The target was a cupin domain-containing protein from Enterobacterales.

Target sequence: MWQDPETGYLRRHVSPGEMPVDLVSVELPANTAVPMPAISYVSRRQLIWVIEGTLTFEAGTSTYEMAAGDCLELGDPADCVFRNKTTQGCRYAVIVLRPA

Starting nanobody, numbered sequentially along the chain: QVQLQESGGGLVQAGGSLRLSCAASGNTFEILQMGWYRQAPGKERELVASIFTETYTYYADSVKGRFTISRDNAKNTVYLQMNSLKPEDTAVYYCAASEFVGLPPPPLLEEEVDYWGQGTQVTVSS

Computed backbone of the complex, before any changes:
């Protein structure tokens, strides 16, 4: 588990290490945004699944407003921002498929 | 699969410098997050520095300003330049790498490490 001391962004890798899937739990504080470069997923398929709160996911010129229960498979790699525009915390999972 | 080979460790006097190298074999060099862990006798292993790209780096507070991590993707190699060495920097230094990507990528967490090197001893004498 790791928490960014400047933003309060918290992530916890929860899947076993030998699985071909990485499951990561994220807590994104109110009024917080974290960037992700396109190269982070150039050879990976991944999902974002919102568990609690609201996530604004920006990828290139596209913006996705995600509520609890929403799931998104990321498209072609682009520079991204995970943004919580609300006054409440946001919790989501990231699921990353490793290449066979 | 990835194999990591460290080099550059040794004995150095306090205030001196060493450059550690870690060569990665395999075909996934650009999408690895790489870093250096160290373990002193009787202590837990700790992250020293990690790098995904030149703009996504992390340093432990104890080494900031003294150590610099860099990578050369053409050589599949990550470097740790260690300056102003102190006796408390004495440890076995392990190269570490993770294929996990798709999150904002610093720091390299121990539970996300997929590959470890064998370690190289760094000893700093007073």
């Amino acid at each position: 588990m790791w928490q960014d001391p400047e933003t309060g962004y918290l992530r916890r890798h929860v899947s076993p290490g030998e699985m071909p899937v990485d499951l990561v739990s994220v807590e994104l504080p109110a009024n917080t945004a974290v960037p992700m470069p396109a190269i982070s997923y150039v050879s990976r398929r991944q999902l974002i699944w919102v568990i609690e709160g609201t996530l604004t996911f920006e990828a290139g010129t596209s913006t996705y407003e995600m509520a609890a229960g929403d799931c998104l498979e990321l498209g072609d790699p682009a520079d991204c921002v995970f943004r919580n525009k609300t006054t409440q915390g946001c919790r989501y999972a990231v699921i990353v498929l490793r290449p066979a | 699969q990835v194999q990591l080979q460290e080099s550059g460790g040794g004995l150095v006097q306090a205030g001196g410098s060493l450059r550690l190298s870690c060569a990665a074999s395999g075909n996934t060099f650009e999408i690895l997050q790489m870093g250096w862990y160290r373990q002193a006798p009787g202590k837990e292993r700790e992250l020293v520095a990690s790098i995904f790209t030149e703009t996504y780096t992390y340093y432990a507070d104890s080494v900031k300003g003294r150590f610099t991590i860099s990578r050369d993707n053409a050589k599949n190699t990550v470097y740790l330049q260690m300056n102003s060495l102190k006796p408390e920097d004495t440890a076995v230094y392990y190269c570490a790498a993770s294929e996990f990507v798709g999150l904002p990528p610093p720091p390299l967490l121990e539970e996300e490490v997929d590959y470890w090197g064998q370690g190289t001893q760094v000893t700093v004498s007073s």

All structures and outcomes here were computed, so any change in binding is a prediction and not a measurement.

The first variant carried F52→P in the binder's CDR2, where the phenylalanine lay against P37, I39 and S40 of the target. It ranked worse than the starting design, which remained the incumbent. Proline made no lasting contact, probably because its small ring could not cover the same largely nonpolar patch.

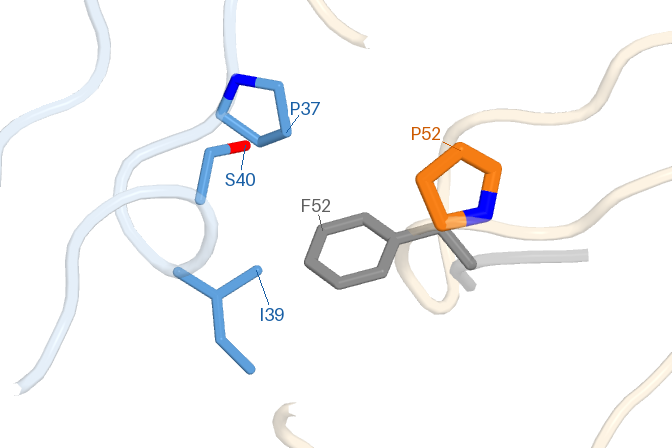
F52→P near target P37, I39 and S40, with the old side chain gray, the new one orange and target residues blue. The close-ups each come from a single predicted structure, whose polar contacts are dashed; the text follows the consensus of the predictions, so the two can differ.

In CDR3, G102→L replaced a glycine whose backbone hydrogen-bonded to target S40 and Q46. The ranking hardly moved, and the incumbent stayed. Leucine gave up those bonds but packed among target Y41, Q46, I48, L74, F82 and V94, apparently an even exchange.

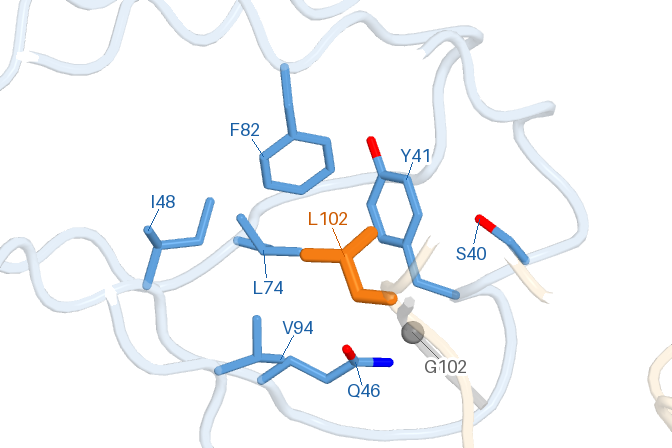
G102→L with target S40, Y41, Q46, I48, L74, F82 and V94.

G102→H altered the same glycine, together with P106→I at a CDR3 proline that only grazed target W2. This pair ranked about level with the incumbent and was not kept. Histidine rested on target R11 and V24, while isoleucine just brushed R11. New packing may again have offset the lost hydrogen bonds.

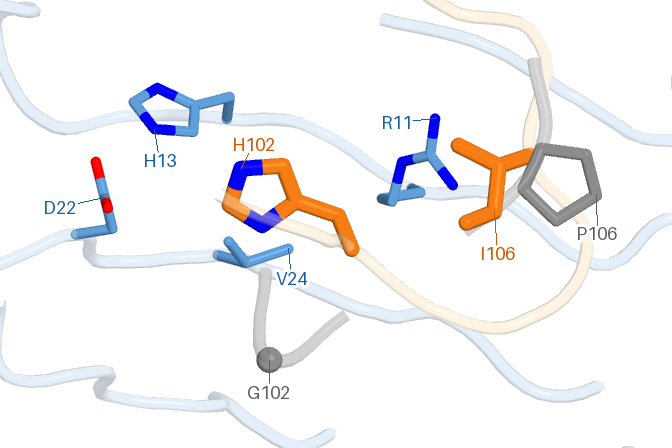
G102→H and P106→I near target R11, H13, D22 and V24, with the old binder laid onto the new pose.

The next variant changed two CDR3 residues: L109→Y, where leucine packed against target W2 and R11, and D114→F, where aspartate formed a salt bridge with target R98. It ranked worse. No reliable pose emerged, so the loss could not be traced to either mutation.

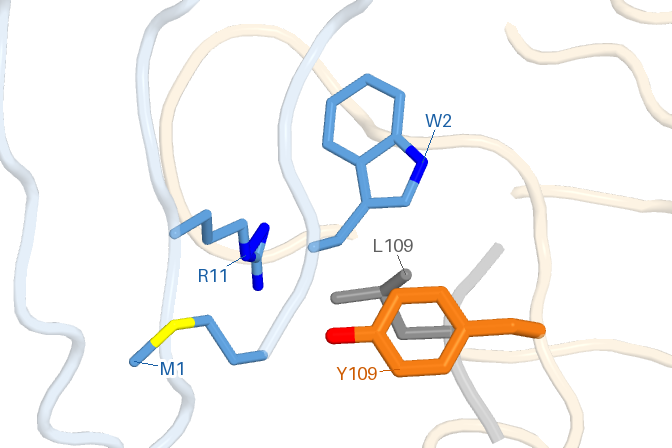
L109→Y beside target M1, W2 and R11.

F52→S and L109→G shrank the side chains lying on the target's P37–S40 patch and on its W2 and R11, respectively. The result ranked far worse, and its placement on the target was uncertain. Removing hydrophobic surface from two separate sites at once was a plausible cause.

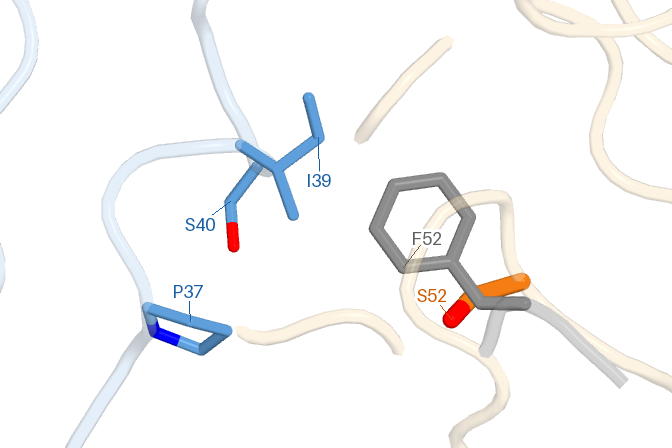
F52→S beside target P37, I39 and S40.

G102→F put an aromatic ring on the glycine that bonded to target S40 and Q46. The variant ranked much as the incumbent did, and did not replace it. The ring settled on target V24, V26 and V94 while binder L103 lost V24 and V94, suggesting that one side chain merely displaced another.

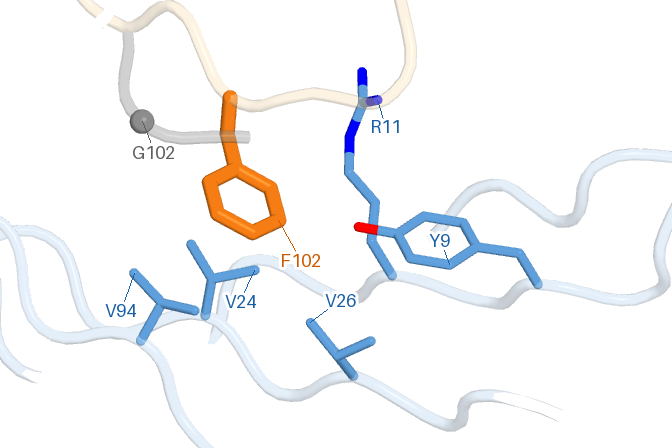
G102→F with target Y9, R11, V24, V26 and V94, the old binder laid onto the new pose.

P106→S returned to the proline at the edge of target W2. This variant ranked far better and became the incumbent. Serine packed against W2 and hydrogen-bonded to target R11. Its small hydroxyl-bearing side chain probably suited the arginine, and removing the proline ring may have let the loop adjust. The gain came even though binder D114 lost its salt bridge with target R98.

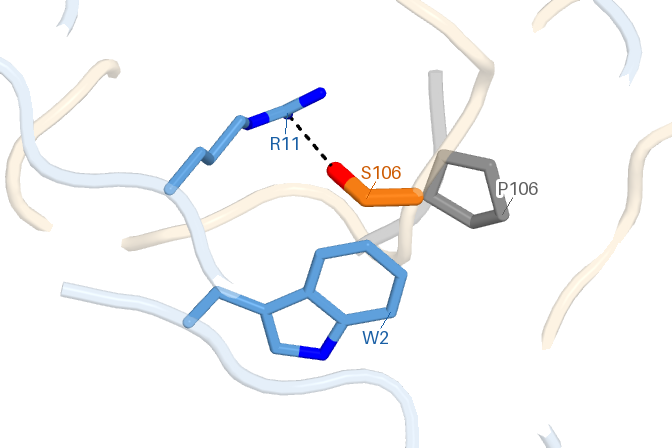
P106→S with target W2 and R11.

On that background, F100→P and V101→T changed adjacent CDR3 residues. The phenylalanine had touched target H13, D22 and V24, and the valine had touched R44. Ranking better, the pair was carried forward. The backbone of P100 hydrogen-bonded to target R44, whereas T101 only skimmed target S40 and V96. Proline may have held the loop in a favorable shape, although neither mutation was tested alone.

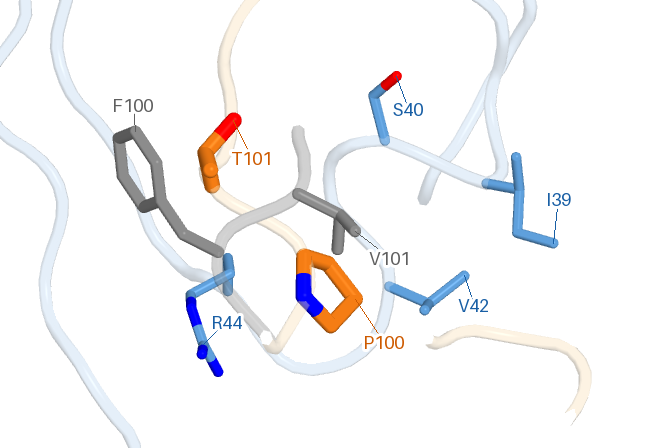
F100→P and V101→T near target I39, S40, V42 and R44, with the old binder laid onto the new pose.

P100→W and G102→H then replaced residues whose backbones bonded to the target, the first to R44 and the second to S40 and Q46. The combination ranked worse than the incumbent. The binder shifted, with tryptophan on target H13 and histidine touching V96 and hydrogen-bonding to D22 and R44. These contacts seemingly did not repay the loss of the backbone bonds.

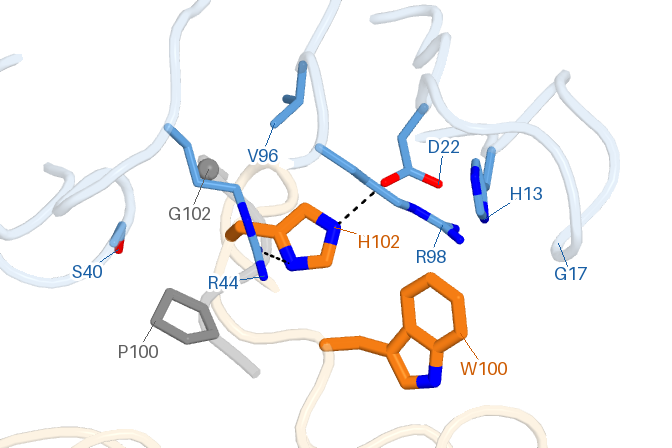
P100→W and G102→H among target H13, G17, D22, S40, R44, V96 and R98.

F29→V, in CDR1, changed a residue with no persistent target contact. It ranked better and gave a new incumbent. Valine made no contact either, but binder L32 gained target I39, F52 regained P37 and E99 formed a salt bridge with R44, while Y56 left P37. The effect was presumably indirect, perhaps through the way the loops settled against each other.

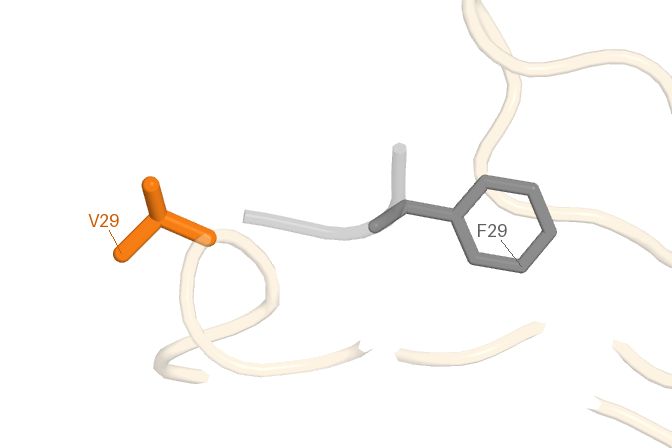
F29→V, with the old binder laid onto the new pose and no target residue close enough to draw.

L109→E introduced a charge where leucine lay against target W2. The variant ranked far worse. Glutamate found no stable partner, the pose moved, and binder F52 left target P37, I39 and S40. A carboxylate was probably a poor substitute for a hydrocarbon against the indole ring, whose contact with leucine may have helped fix the binder's orientation.

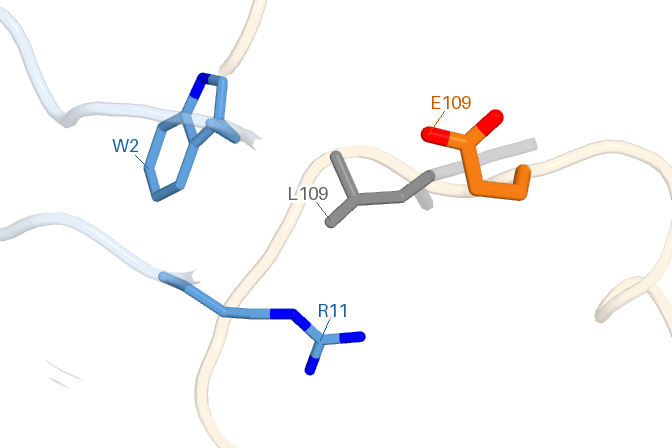
L109→E beside target W2 and R11.

E30→G removed a CDR1 side chain that made no regular contact with the target. The ranking was essentially unchanged, and the incumbent was retained. Glycine also stayed clear of the target, consistent with a position outside the interface.

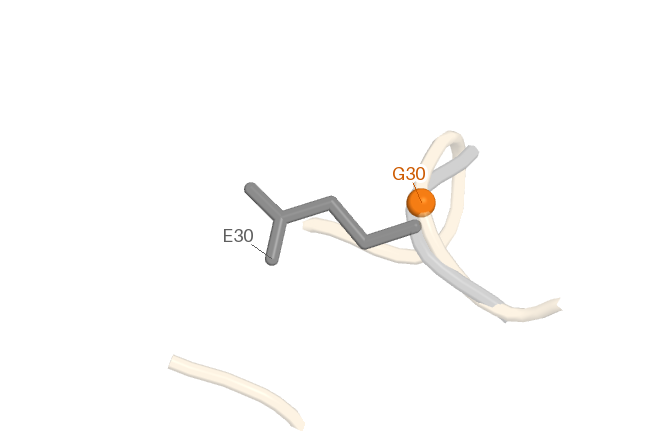
E30→G, with no target residue close enough to draw.

With F52→T, the ring covering target P37, I39 and S40 was exchanged for a short polar side chain. This ranked worse. Threonine kept no firm contact, although binder L32 picked up S40. Like proline before it, threonine seemed too small to cover the patch.

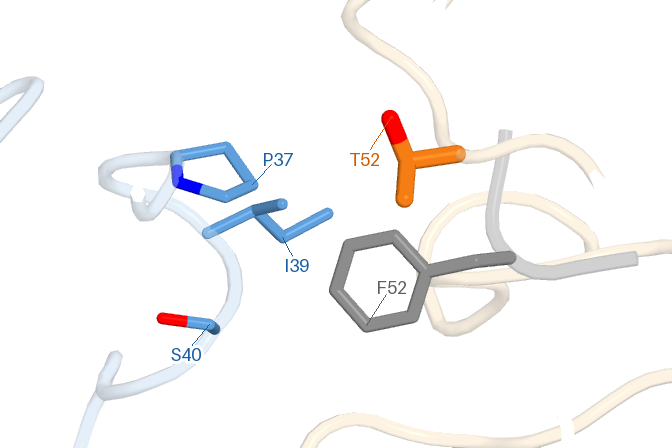
F52→T near target P37, I39 and S40.

G102→L was tried on the current incumbent, where the glycine still bonded to target S40 and Q46. This time it ranked far worse. Leucine packed on target M36, S40, Y41, Q46, L74 and F82 and kept a backbone bond to Q46, but the binder moved, pulling its L32 off I39 and its F52 off P37 and I39. The remodelled loop may no longer have had room for a side chain that the starting design tolerated.

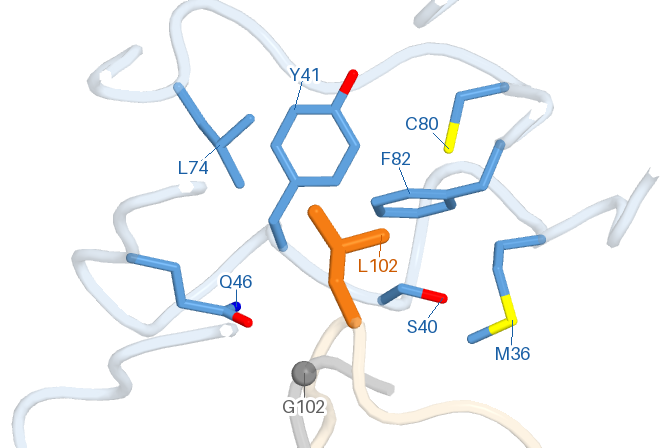
G102→L among target M36, S40, Y41, Q46, L74, C80 and F82.

S106→M lengthened the residue that touched target W2 and hydrogen-bonded to R11. It ranked far below the incumbent. Methionine scarcely reached W2 and made no bond to R11, and binder L103 lost a backbone bond to target S40. Together with the serine result, this pointed to a preference for a small polar group here.

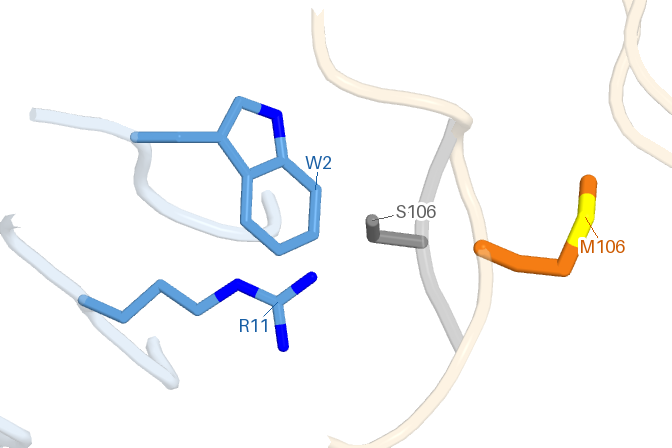
S106→M with target W2 and R11.

L103→Y and P107→A were made together in CDR3. The leucine sat on target R11, V24 and V94 with its backbone bonded to S40, and the proline lay on W2. The variant ranked far worse. Tyrosine kept R11, V24 and S40, added target H13, V96 and a hydrogen bond to D22, but left V94. Alanine made only glancing contact with W2. Poorer packing at either site could have been responsible.

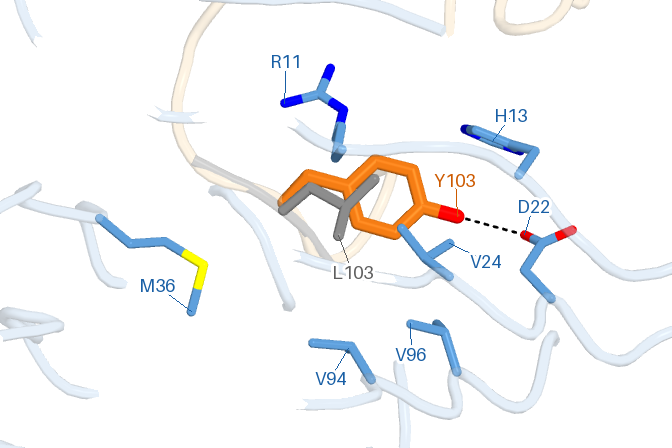
L103→Y with target R11, H13, D22, V24, M36, V94 and V96.

P104→A and E111→D shortened two CDR3 residues. The proline nestled among target Y9, V34, M36 and F82 with its backbone bonded to R11, and the glutamate rested on H13. A worse ranking followed. Alanine held only R11, aspartate lost its hold on the target, and the pose shifted. Vacating the proline's hydrophobic pocket was a likely cost, though the two effects were not separated.

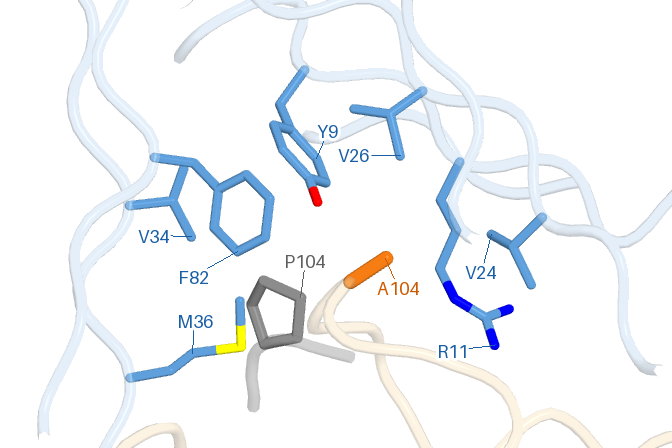
P104→A with target Y9, R11, V24, V26, V34, M36 and F82.

The best design overall carried F29→V, F100→P, V101→T and P106→S. It ranked far better than the starting nanobody, and its interface was predicted with confidence.

Final sequence: QVQLQESGGGLVQAGGSLRLSCAASGNTVEILQMGWYRQAPGKERELVASIFTETYTYYADSVKGRFTISRDNAKNTVYLQMNSLKPEDTAVYYCAASEPTGLPPSPLLEEEVDYWGQGTQVTVSS

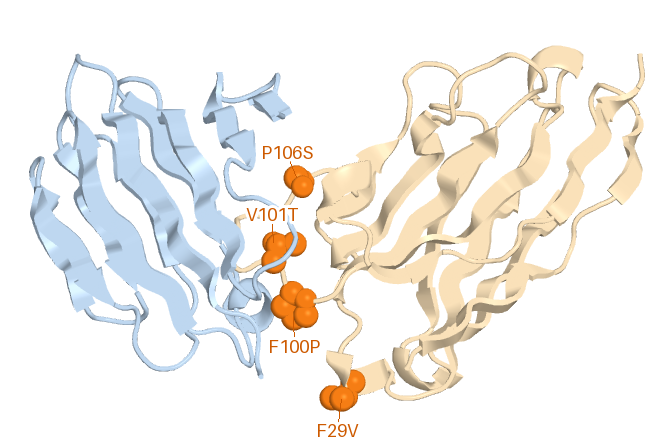
The final complex, with the target pale blue, the binder pale orange and the side chains that differ from the start as orange spheres.

The predictions favored an interface carried mainly by CDR3. Its backbone bonded to target R44, S40, Q46 and R11 through P100, G102, L103 and P104, with glycine the safest choice at 102. Compact nonpolar side chains at 103 and 104 covered the hydrophobic faces of the target's strands, and P107 and L109 lay against target W2. A small hydrogen-bonding residue was preferred at 106, beside target R11, while the acidic E99 and E112 paired with target R44 and R11. Outside CDR3, the models favored a large hydrophobic residue such as phenylalanine at 52 for the target's P37–S40 patch and, indirectly, valine over phenylalanine at 29. They argued against small residues at 52, a negative charge at 109, methionine at 106, and bulk at 102 once the loop had been remodelled, even where that bulk made new contacts.